Designing an antibody Fv against a dinoflagellate sulfhydryl oxidase

The target is a sulfhydryl oxidase from Dinophyceae, or possibly one domain of it.

Target sequence: MSASLQTSNETTDICGAQWLLLWTTAAYSPEVPNRDEKEALETFFHKFQDLCRDGPYAHGYSRAVKEHGPPPVTSRRELMLWLCTAENRCLKAAGLATNRCRYFDLMSRWRYADGYL

Starting antibody Fv: VH: DVQLQESGPSLVKPSQTLSLTCSVTGDSISSRFQSWIRKFPGNRLEYMGFVFLADDWEYNPSLKSRISITRDTSKNQYYLDLNSVTTEDTATYYCANGEPFYWGQGTLVTVSA VL: DIVLTQSPATLSVTPGNSVSLSCRASQSIRDLLHWYQQKSHESPRLLIKYATQSESGIPSRFSGSGSGTDFTLSINSVETEDFGMYFCQQVGDDLFTFGGGTKLEIK

Structure prediction before any mutation:
Amino acid sequence: MSASLQTSNETTDICGAQWLLLWTTAAYSPEVPNRDEKEALETFFHKFQDLCRDGPYAHGYSRAVKEHGPPPVTSRRELMLWLCTAENRCLKAAGLATNRCRYFDLMSRWRYADGYL
Amino acid sequence: DVQLQESGPSLVKPSQTLSLTCSVTGDSISSRFQSWIRKFPGNRLEYMGFVFLADDWEYNPSLKSRISITRDTSKNQYYLDLNSVTTEDTATYYCANGEPFYWGQGTLVTVSA
Amino acid sequence: DIVLTQSPATLSVTPGNSVSLSCRASQSIRDLLHWYQQKSHESPRLLIKYATQSESGIPSRFSGSGSGTDFTLSINSVETEDFGMYFCQQVGDDLFTFGGGTKLEIK
């Protein structure tokens, strides 16, 4: 809770940091990106190097890319559902509860309501 | 650009399974929505469901016990199976890719004895 | 489930006059609604995407308006080629359902 009460190793969860970045980048992408926005998203998601080496998410992003191809940047909907499927594969393999991959549920979780920004 | 072609039987007997194939050219189906839609006599459209990734799919509740949508990315094809058909399943069946949809030409399937 | 109700079911119009077609959603779908035209024996043709955005190549006499639950497709100065079925489609849920359609026919 408070950083003043803990050992100051706030980045020990590299896998959590990676997935938070992936989710928030997707959730705040345009609903239907224009050409320049697609190029930027493509560069980010297609060149992203999986940093997660251990735990239930180990190699989960790179495995999903190998199995399904790189995340689509054609729409926010497809991009977020791709991420949800990739994460759920990791959770299922670890015997953990999976998330419901419904676009509006994912948007509620990862993006503040329109008008926040 | 993206082209979709439905294929399969034009006549199916009641109680049989209707099986259709959608062949996609001009883009990969790997990370796109793959949908089936049908149009009844009388011009009503019904969204039947989609498949997105191997285990990411959703079906219209009115069809849920009878429908399966599957895909084979190595052939760039996806499939509709509709079990236990009746004459009320007579319709033109369309496949569609992505959102907004790229539509196939449609294929009329008649269910009759 | 999100239900789309289109009205009227049939709209008879003399070419040259303007018309409006209504689509109402059972719950808010923001601007996540498409309008299609479908002529006999053809695939649906996308006219308006996301409530107000004209698809490339669509004549300017077609326009869309509305958000939330109430949506309108307007056709200014209807031409003979415009007769046929018009459908709205919601993409605000996981299933992309259609309205019942409006038949635009010559008066």
């Amino acid at each position: 809770m408070s950083a003043s009460l803990q050992t100051s190793n706030e980045t020990t969860d590299i896998c959590g940091a990676q997935w938070l970045l992936l989710w928030t980048t997707a959730a705040y992408s345009p609903e239907v990106p224009n050409r320049d926005e697609k190029e930027a998203l493509e560069t980010f998601f297609h060149k992203f190097q999986d940093l997660c080496r251990d735990g239930p998410y180990a190699h989960g992003y790179s495995r999903a890319v190998k199995e399904h191809g790189p995340p689509p940047v054609t729409s926010r909907r497809e991009l977020m559902l791709w991420l949800c499927t990739a994460e759920n594969r990791c959770l299922k393999a670890a015997g953990l509860a999976t998330n419901r991959c419904r676009y509006f549920d994912l948007m509620s979780r990862w993006r503040y309501a329109d008008g926040y920004l | 650009d993206v082209q979709l072609q439905e294929s399969g039987p034009s006549l199916v007997k009641p109680s049989q399974t209707l099986s259709l194939t959608c062949s996609v050219t001009g883009d990969s189906i790997s990370s796109r929505f793959q949908s089936w839609i049908r149009k009844f006599p009388g011009n009503r459209l019904e969204y039947m469901g989609f498949v997105f990734l191997a285990d990411d799919w959703e079906y219209n509740p009115s069809l849920k016990s009878r429908i399966s949508i599957t895909r084979d990315t190595s052939k760039n094809q996806y499939y509709l199976d509709l079990n236990s058909v009746t004459t009320e399943d007579t319709a033109t069946y369309y496949c569609a890719n992505g959102e907004p949809f790229y539509w196939g030409q449609g294929t009329l399937v008649t269910v009759s004895a | 489930d999100i239900v789309l109700t289109q009205s009227p079911a049939t709209l008879s119009v003399t070419p040259g006059n303007s018309v409006s077609l209504s689509c109402r959603a059972s719950q808010s779908i923001r601007d996540l609604l498409h309008w299609y035209q479908q002529k006999s024996h053809e695939s649906p043709r996308l006219l308006i995407k996301y409530a107000t955005q004209s698809e490339s190549g669509i004549p300017s006499r077609f326009s869309g308006s509305g958000s939330g639950t109430d949506f309108t497709l307007s056709i200014n100065s209807v031409e003979t080629e415009d007769f046929g079925m018009y459908f709205c489609q919601q993409v605000g849920d996981d299933l992309f359902t259609f309205g019942g359609g409006t038949k635009l026919e010559i008066k």

The site combines helical residues (K66–H68, R77, E78, L81, W82, T85, Y103 and F104) with loop residues that include E31, P72, T74, C101 and R102. Target residues have no prefix, while H: and L: mark the antibody's heavy and light chains, each numbered sequentially. All structures and outcomes here are computed, and none has been confirmed by experiment. Each design is compared with the parent sequence, the best found up to that point.

1. Combining H:L53F, H:G98Q and L:D94S is expected to reduce affinity greatly. In the parent, H:L53 lies against H68, W82 and T85, H:G98 grazes E78, and L:D94 forms a salt bridge with R102. The new complex cannot be modelled reliably, so the lost charge and the added bulk both remain possible causes.

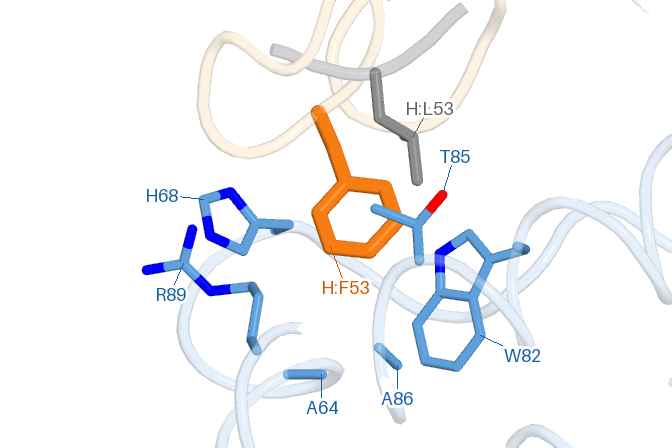
H:L53F near H68, W82 and T85, with the old side chain in gray, the new one in orange and target residues in blue. Each close-up shows one of several predicted models, with close polar atoms joined by dashes; some don't hold up in repeat predictions, and the text doesn't count them.

2. With H:S30R and H:R32K, the design underperforms in silico. H:S30 has no stable contact to lose, whereas H:R32 rests against T74 and pairs with E78. Lysine keeps the charge but lacks arginine's broad hydrogen-bonding group, which may matter, although no dependable binding geometry emerges.

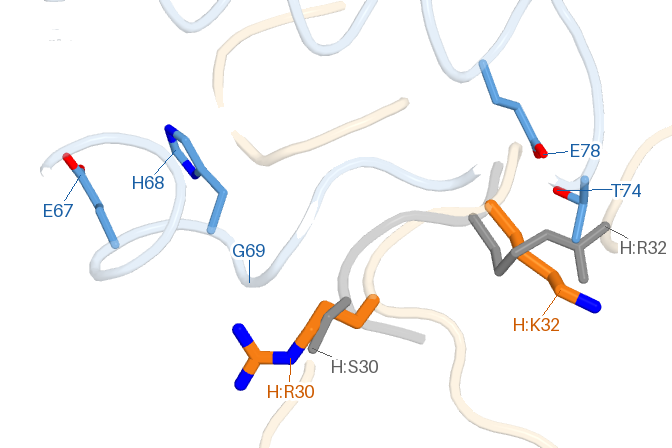
H:R32K and H:S30R, shown with E67, H68, T74 and E78.

3. The pair H:F52K and H:G98D is predicted to be severely damaging. The H:F52 ring normally lies against E78 and L81, and H:G98 sits beside E78. The new placement is uncertain, but lysine plausibly suits L81 poorly, and aspartate may repel E78.

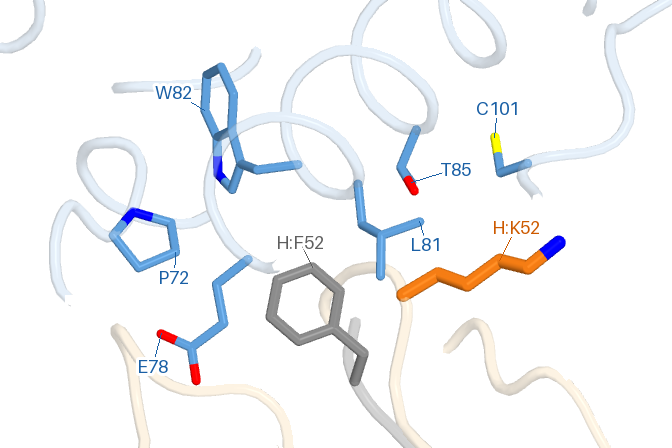
H:F52K among E78, L81 and W82.

4. H:D55H is predicted to be tolerated, with no clear gain. Neither side chain makes a lasting target contact, which probably explains why removing the negative charge matters little. The parent sequence is retained.

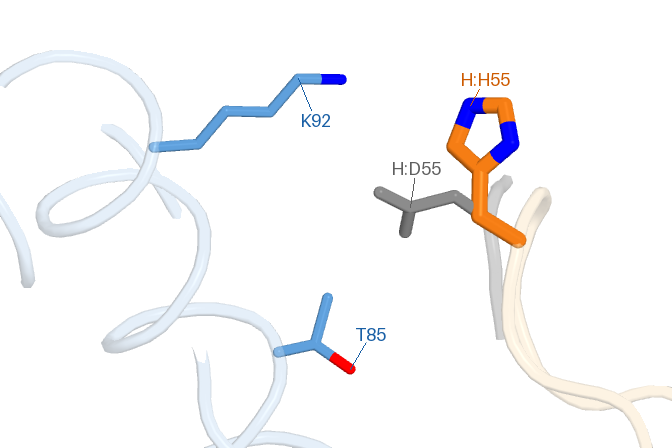
H:D55H, shown with T85 and K92.

5. A design carrying H:F33K, H:E99R and L:L32K is expected to be a much weaker binder. In the parent, H:F33 lies across R77, E78 and L81, H:E99 skims E78, and L:L32 meets F104. Losing hydrophobic surface and adding positive charge near R77 could both hurt, but the modelled complex is too uncertain to tell.

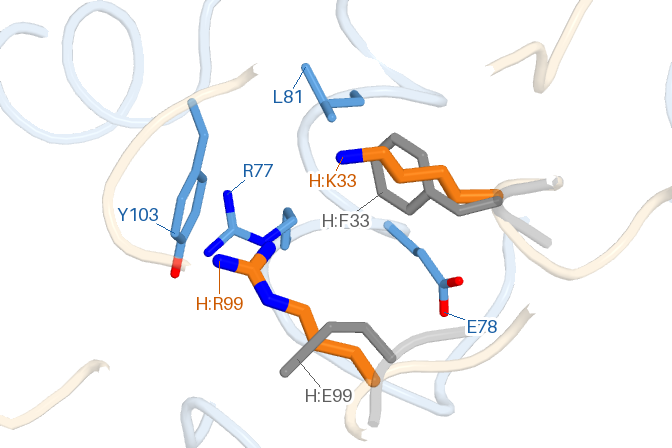
H:E99R and H:F33K laid onto the parent's pose, with R77, E78, L81 and Y103.

6. Together, H:S31N and L:F96Y underperform badly in silico. The original residues contact P72 and R77, respectively. Both replacements are modestly larger, yet no trustworthy arrangement is found, and the old contacts do not explain so large a loss.

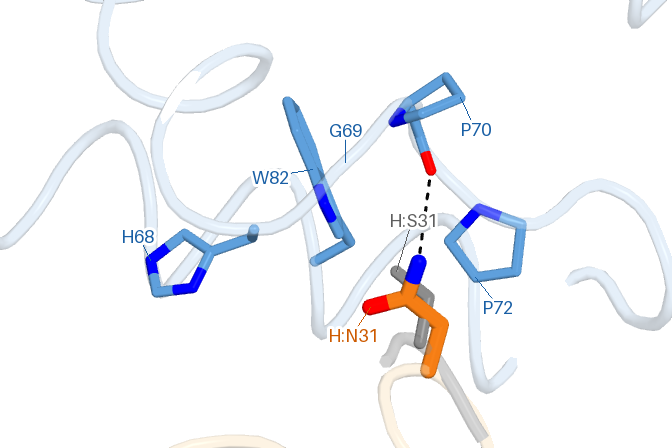
H:S31N, shown with H68, P70, P72 and W82.

7. L:D93Q is expected to enhance affinity. The aspartate only brushes R77, and the glutamine has no persistent target contact, while L:R30 gains one with Y112. The benefit may be indirect, through the charge or shape of CDR-L3. This design becomes the parent sequence.

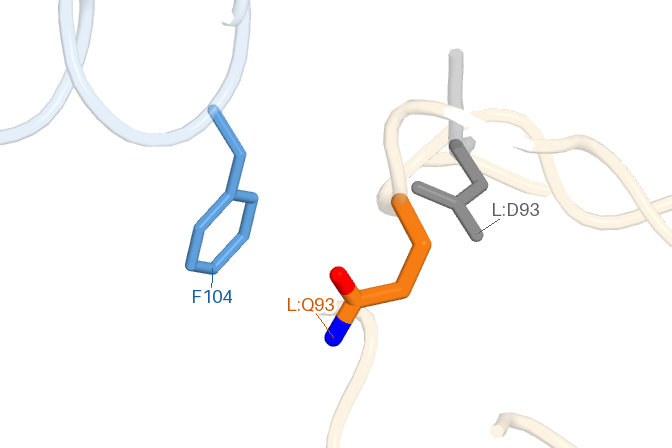
L:D93Q, shown with F104.

8. The combination of H:S30R, H:D56N and H:E58L is predicted to be advantageous. Where serine hardly reached H68, H:R30 lies against it and hydrogen-bonds to the E67 backbone. H:N56 replaces glancing contacts with hydrogen bonds to R102 and the C101 backbone. H:L58 gives up salt bridges to R100 and R102 but nestles against R102.

Elsewhere, the H:W57 backbone bonds to R102, and L:L32 gains contact with F104 as L:R30 leaves F104 and Y112. The new hydrogen bonds may outweigh the lost charge pairs, though no single change can be credited. All three are carried forward.

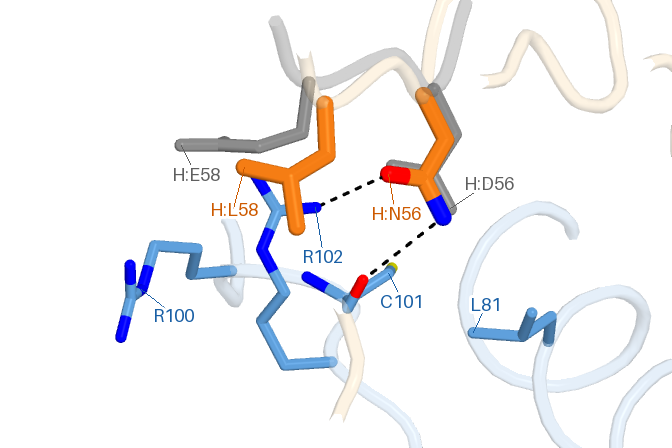
H:D56N and H:E58L beside L81, R100, C101 and R102.

9. Introducing H:S31N and H:F33Y is expected to give a weaker binder. H:N31 keeps serine's contacts with the H68 backbone and P72, and also reaches P70 and W82. H:Y33 retains its backbone hydrogen bond to E78 but no longer lies snugly against that residue. This loss could be responsible, although H:S31N also appears in design 6 and remains a suspect.

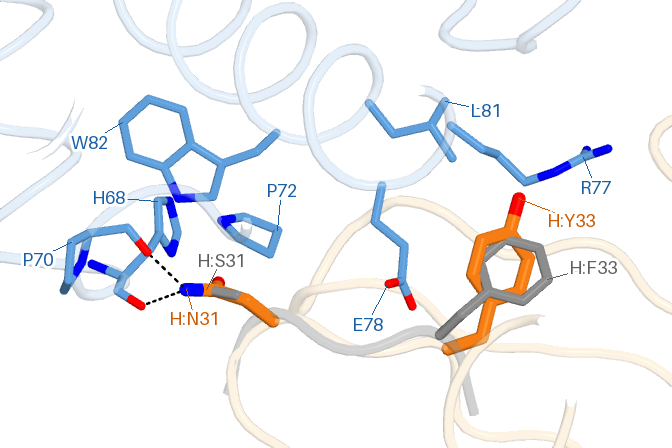
H:S31N and H:F33Y, shown with H68, P70, P72, R77, E78 and W82.

10. H:G98Y with L:F96Y is predicted to leave affinity about the same. H:Y98 reaches R77, where glycine only skirted E78, and L:Y96 adds a hydrogen bond to its existing R77 contact. Both tyrosines evidently fit in this model, but the extra contacts bring no net benefit, and neither is kept.

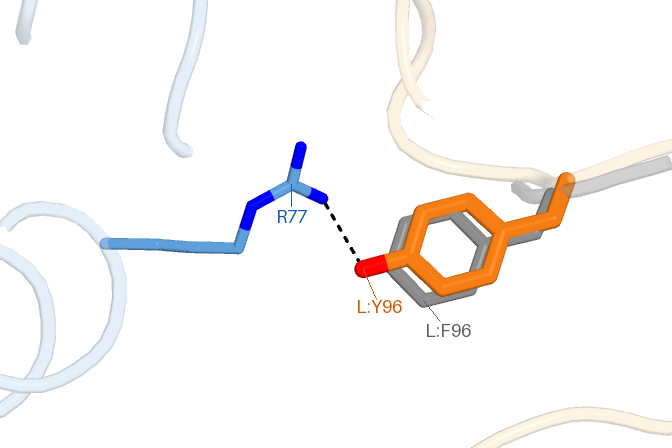
L:F96Y next to R77.

11. The design with H:W57T and L:G92L outperforms its parent in silico. H:T57 preserves the hydrogen bond to R102, which uses the backbone and needs no tryptophan ring. L:L92 settles against F104, which glycine scarcely reached. This hydrophobic contact may explain the gain, despite the loss of the L:L32 contact with F104, the H:L53 contact with T85 and the H:S31 bond to H68. Both changes enter the parent sequence.

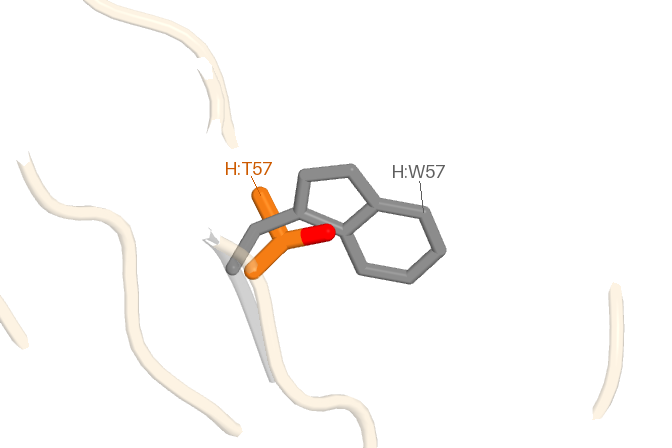
H:W57T, with no target residue close enough to be drawn.

12. H:F50E is expected to reduce affinity sharply. The phenylalanine has only a marginal contact with R102, and although glutamate might seem a natural partner for arginine, no credible complex results. The ring may instead support the surrounding antibody loops, a role that a charged side chain would fill poorly.

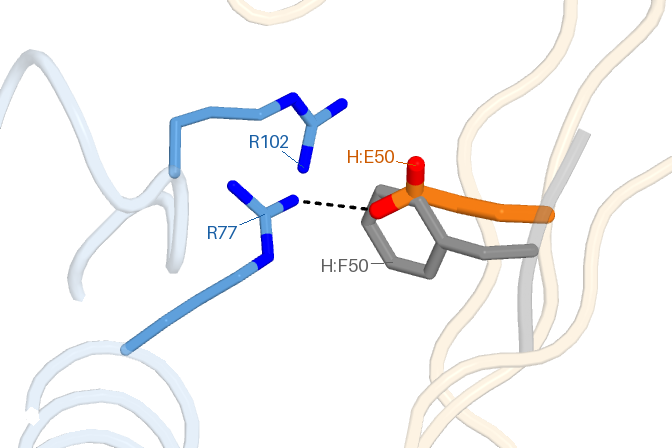
H:F50E, shown with R77 and R102.

13. Making H:R32K, H:F52L and L:R30K together is predicted to be highly damaging. H:K32 loses the E78 salt bridge and only grazes T74. H:L52 holds L81 but loses the ring's contacts with E78 and W82, while L:K30, at a previously unengaged position, just reaches A113.

H:L53 regains T85, but H:R30 loses its bond to H68, H:S31 leaves P72, and H:F33 loses its bond to E78. The pattern suggests that these conservative changes collectively loosen the whole CDR-H1 region.

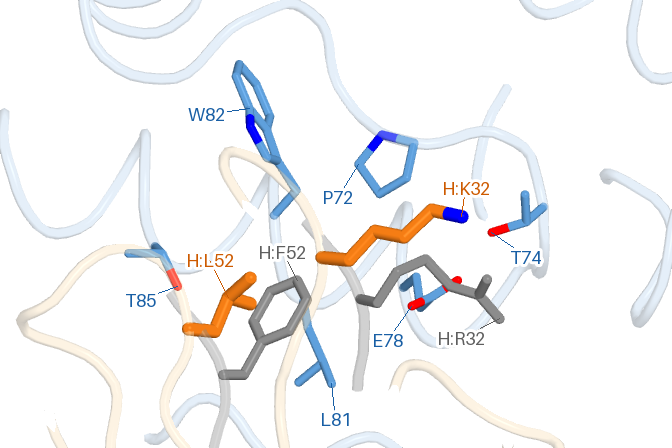
H:F52L and H:R32K, shown with T74, E78, L81 and W82.

14. H:A54G is predicted to be neutral. Alanine lightly touches H68 and T85, and glycine only T85, while neighbouring H:L53 gains contact and a backbone hydrogen bond with T85. The methyl group seems dispensable, but the parent sequence stands.

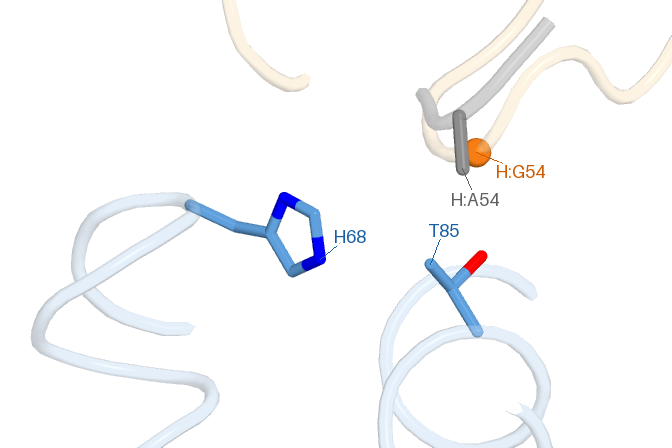
H:A54G near H68 and T85.

15. With H:F52Y, H:G98I and L:D94T, a far weaker binder is expected. In the parent, H:F52 fits against E78, L81 and W82, and H:G98 lies just within reach of E78. L:D94 pairs with R77, contacts R102 and hydrogen-bonds to the backbone of Y103 and F104. The new complex is poorly defined, but losing that carboxylate or burying a hydroxyl at H:52 could be costly. Size alone at H:98 is a less likely cause, given design 10.

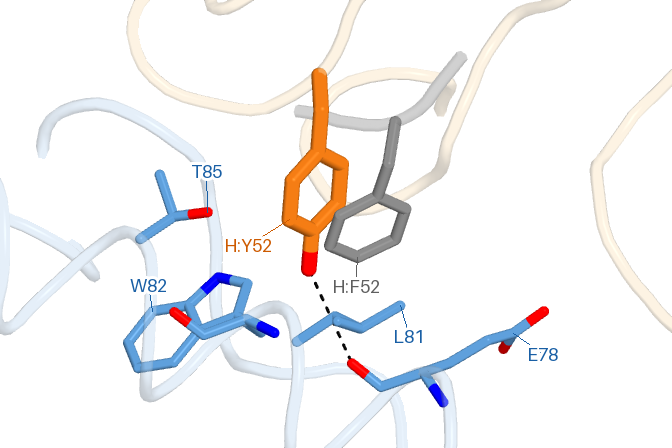
H:F52Y among E78, L81, W82 and T85.

The best overall is design 11, which carries H:S30R, H:D56N, H:W57T, H:E58L, L:G92L and L:D93Q. Its interface is modelled with confidence, and it is expected to be a much stronger binder than the starting Fv.

Final sequence: VH: DVQLQESGPSLVKPSQTLSLTCSVTGDSIRSRFQSWIRKFPGNRLEYMGFVFLADNTLYNPSLKSRISITRDTSKNQYYLDLNSVTTEDTATYYCANGEPFYWGQGTLVTVSA VL: DIVLTQSPATLSVTPGNSVSLSCRASQSIRDLLHWYQQKSHESPRLLIKYATQSESGIPSRFSGSGSGTDFTLSINSVETEDFGMYFCQQVLQDLFTFGGGTKLEIK

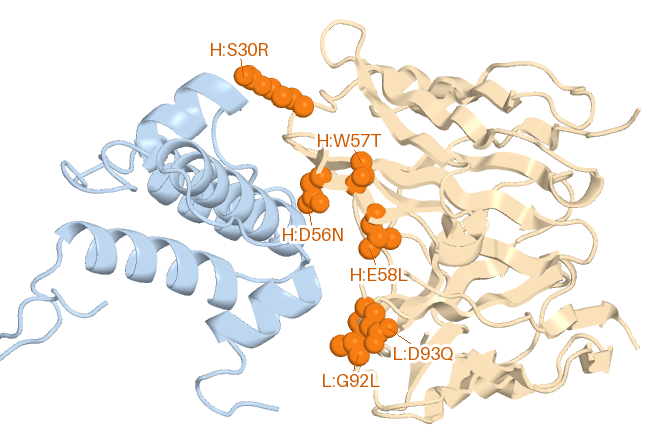
The final complex, with the target in pale blue, the antibody in pale orange and the changed side chains as orange spheres.

Around E78, L81 and W82, the predictions favor arginine at H:32 for the salt bridge, phenylalanines at H:33 and H:52, and leucine at H:53. Beside this core, they favor a small serine at H:31 against P72 and a long hydrogen-bond donor at H:30 reaching the E67–H68 backbone. R77 is served by acidic side chains at L:94 and H:99 and an aromatic ring at L:96. Along C101–F104, the preferred set is a neutral amide at H:56, a backbone hydrogen bond from H:57, and leucines at H:58 and L:92. Glutamine is preferred over aspartate at L:93.

The predictions argue against glutamate in place of the H:F50 ring. They also disfavor replacing H:S31, H:R32, H:F33, H:F52 or L:D94, even with similar residues, although those changes are seen only in combinations. Adding contacts is no guarantee of better predicted binding, as the tyrosines at H:98 and L:96 show.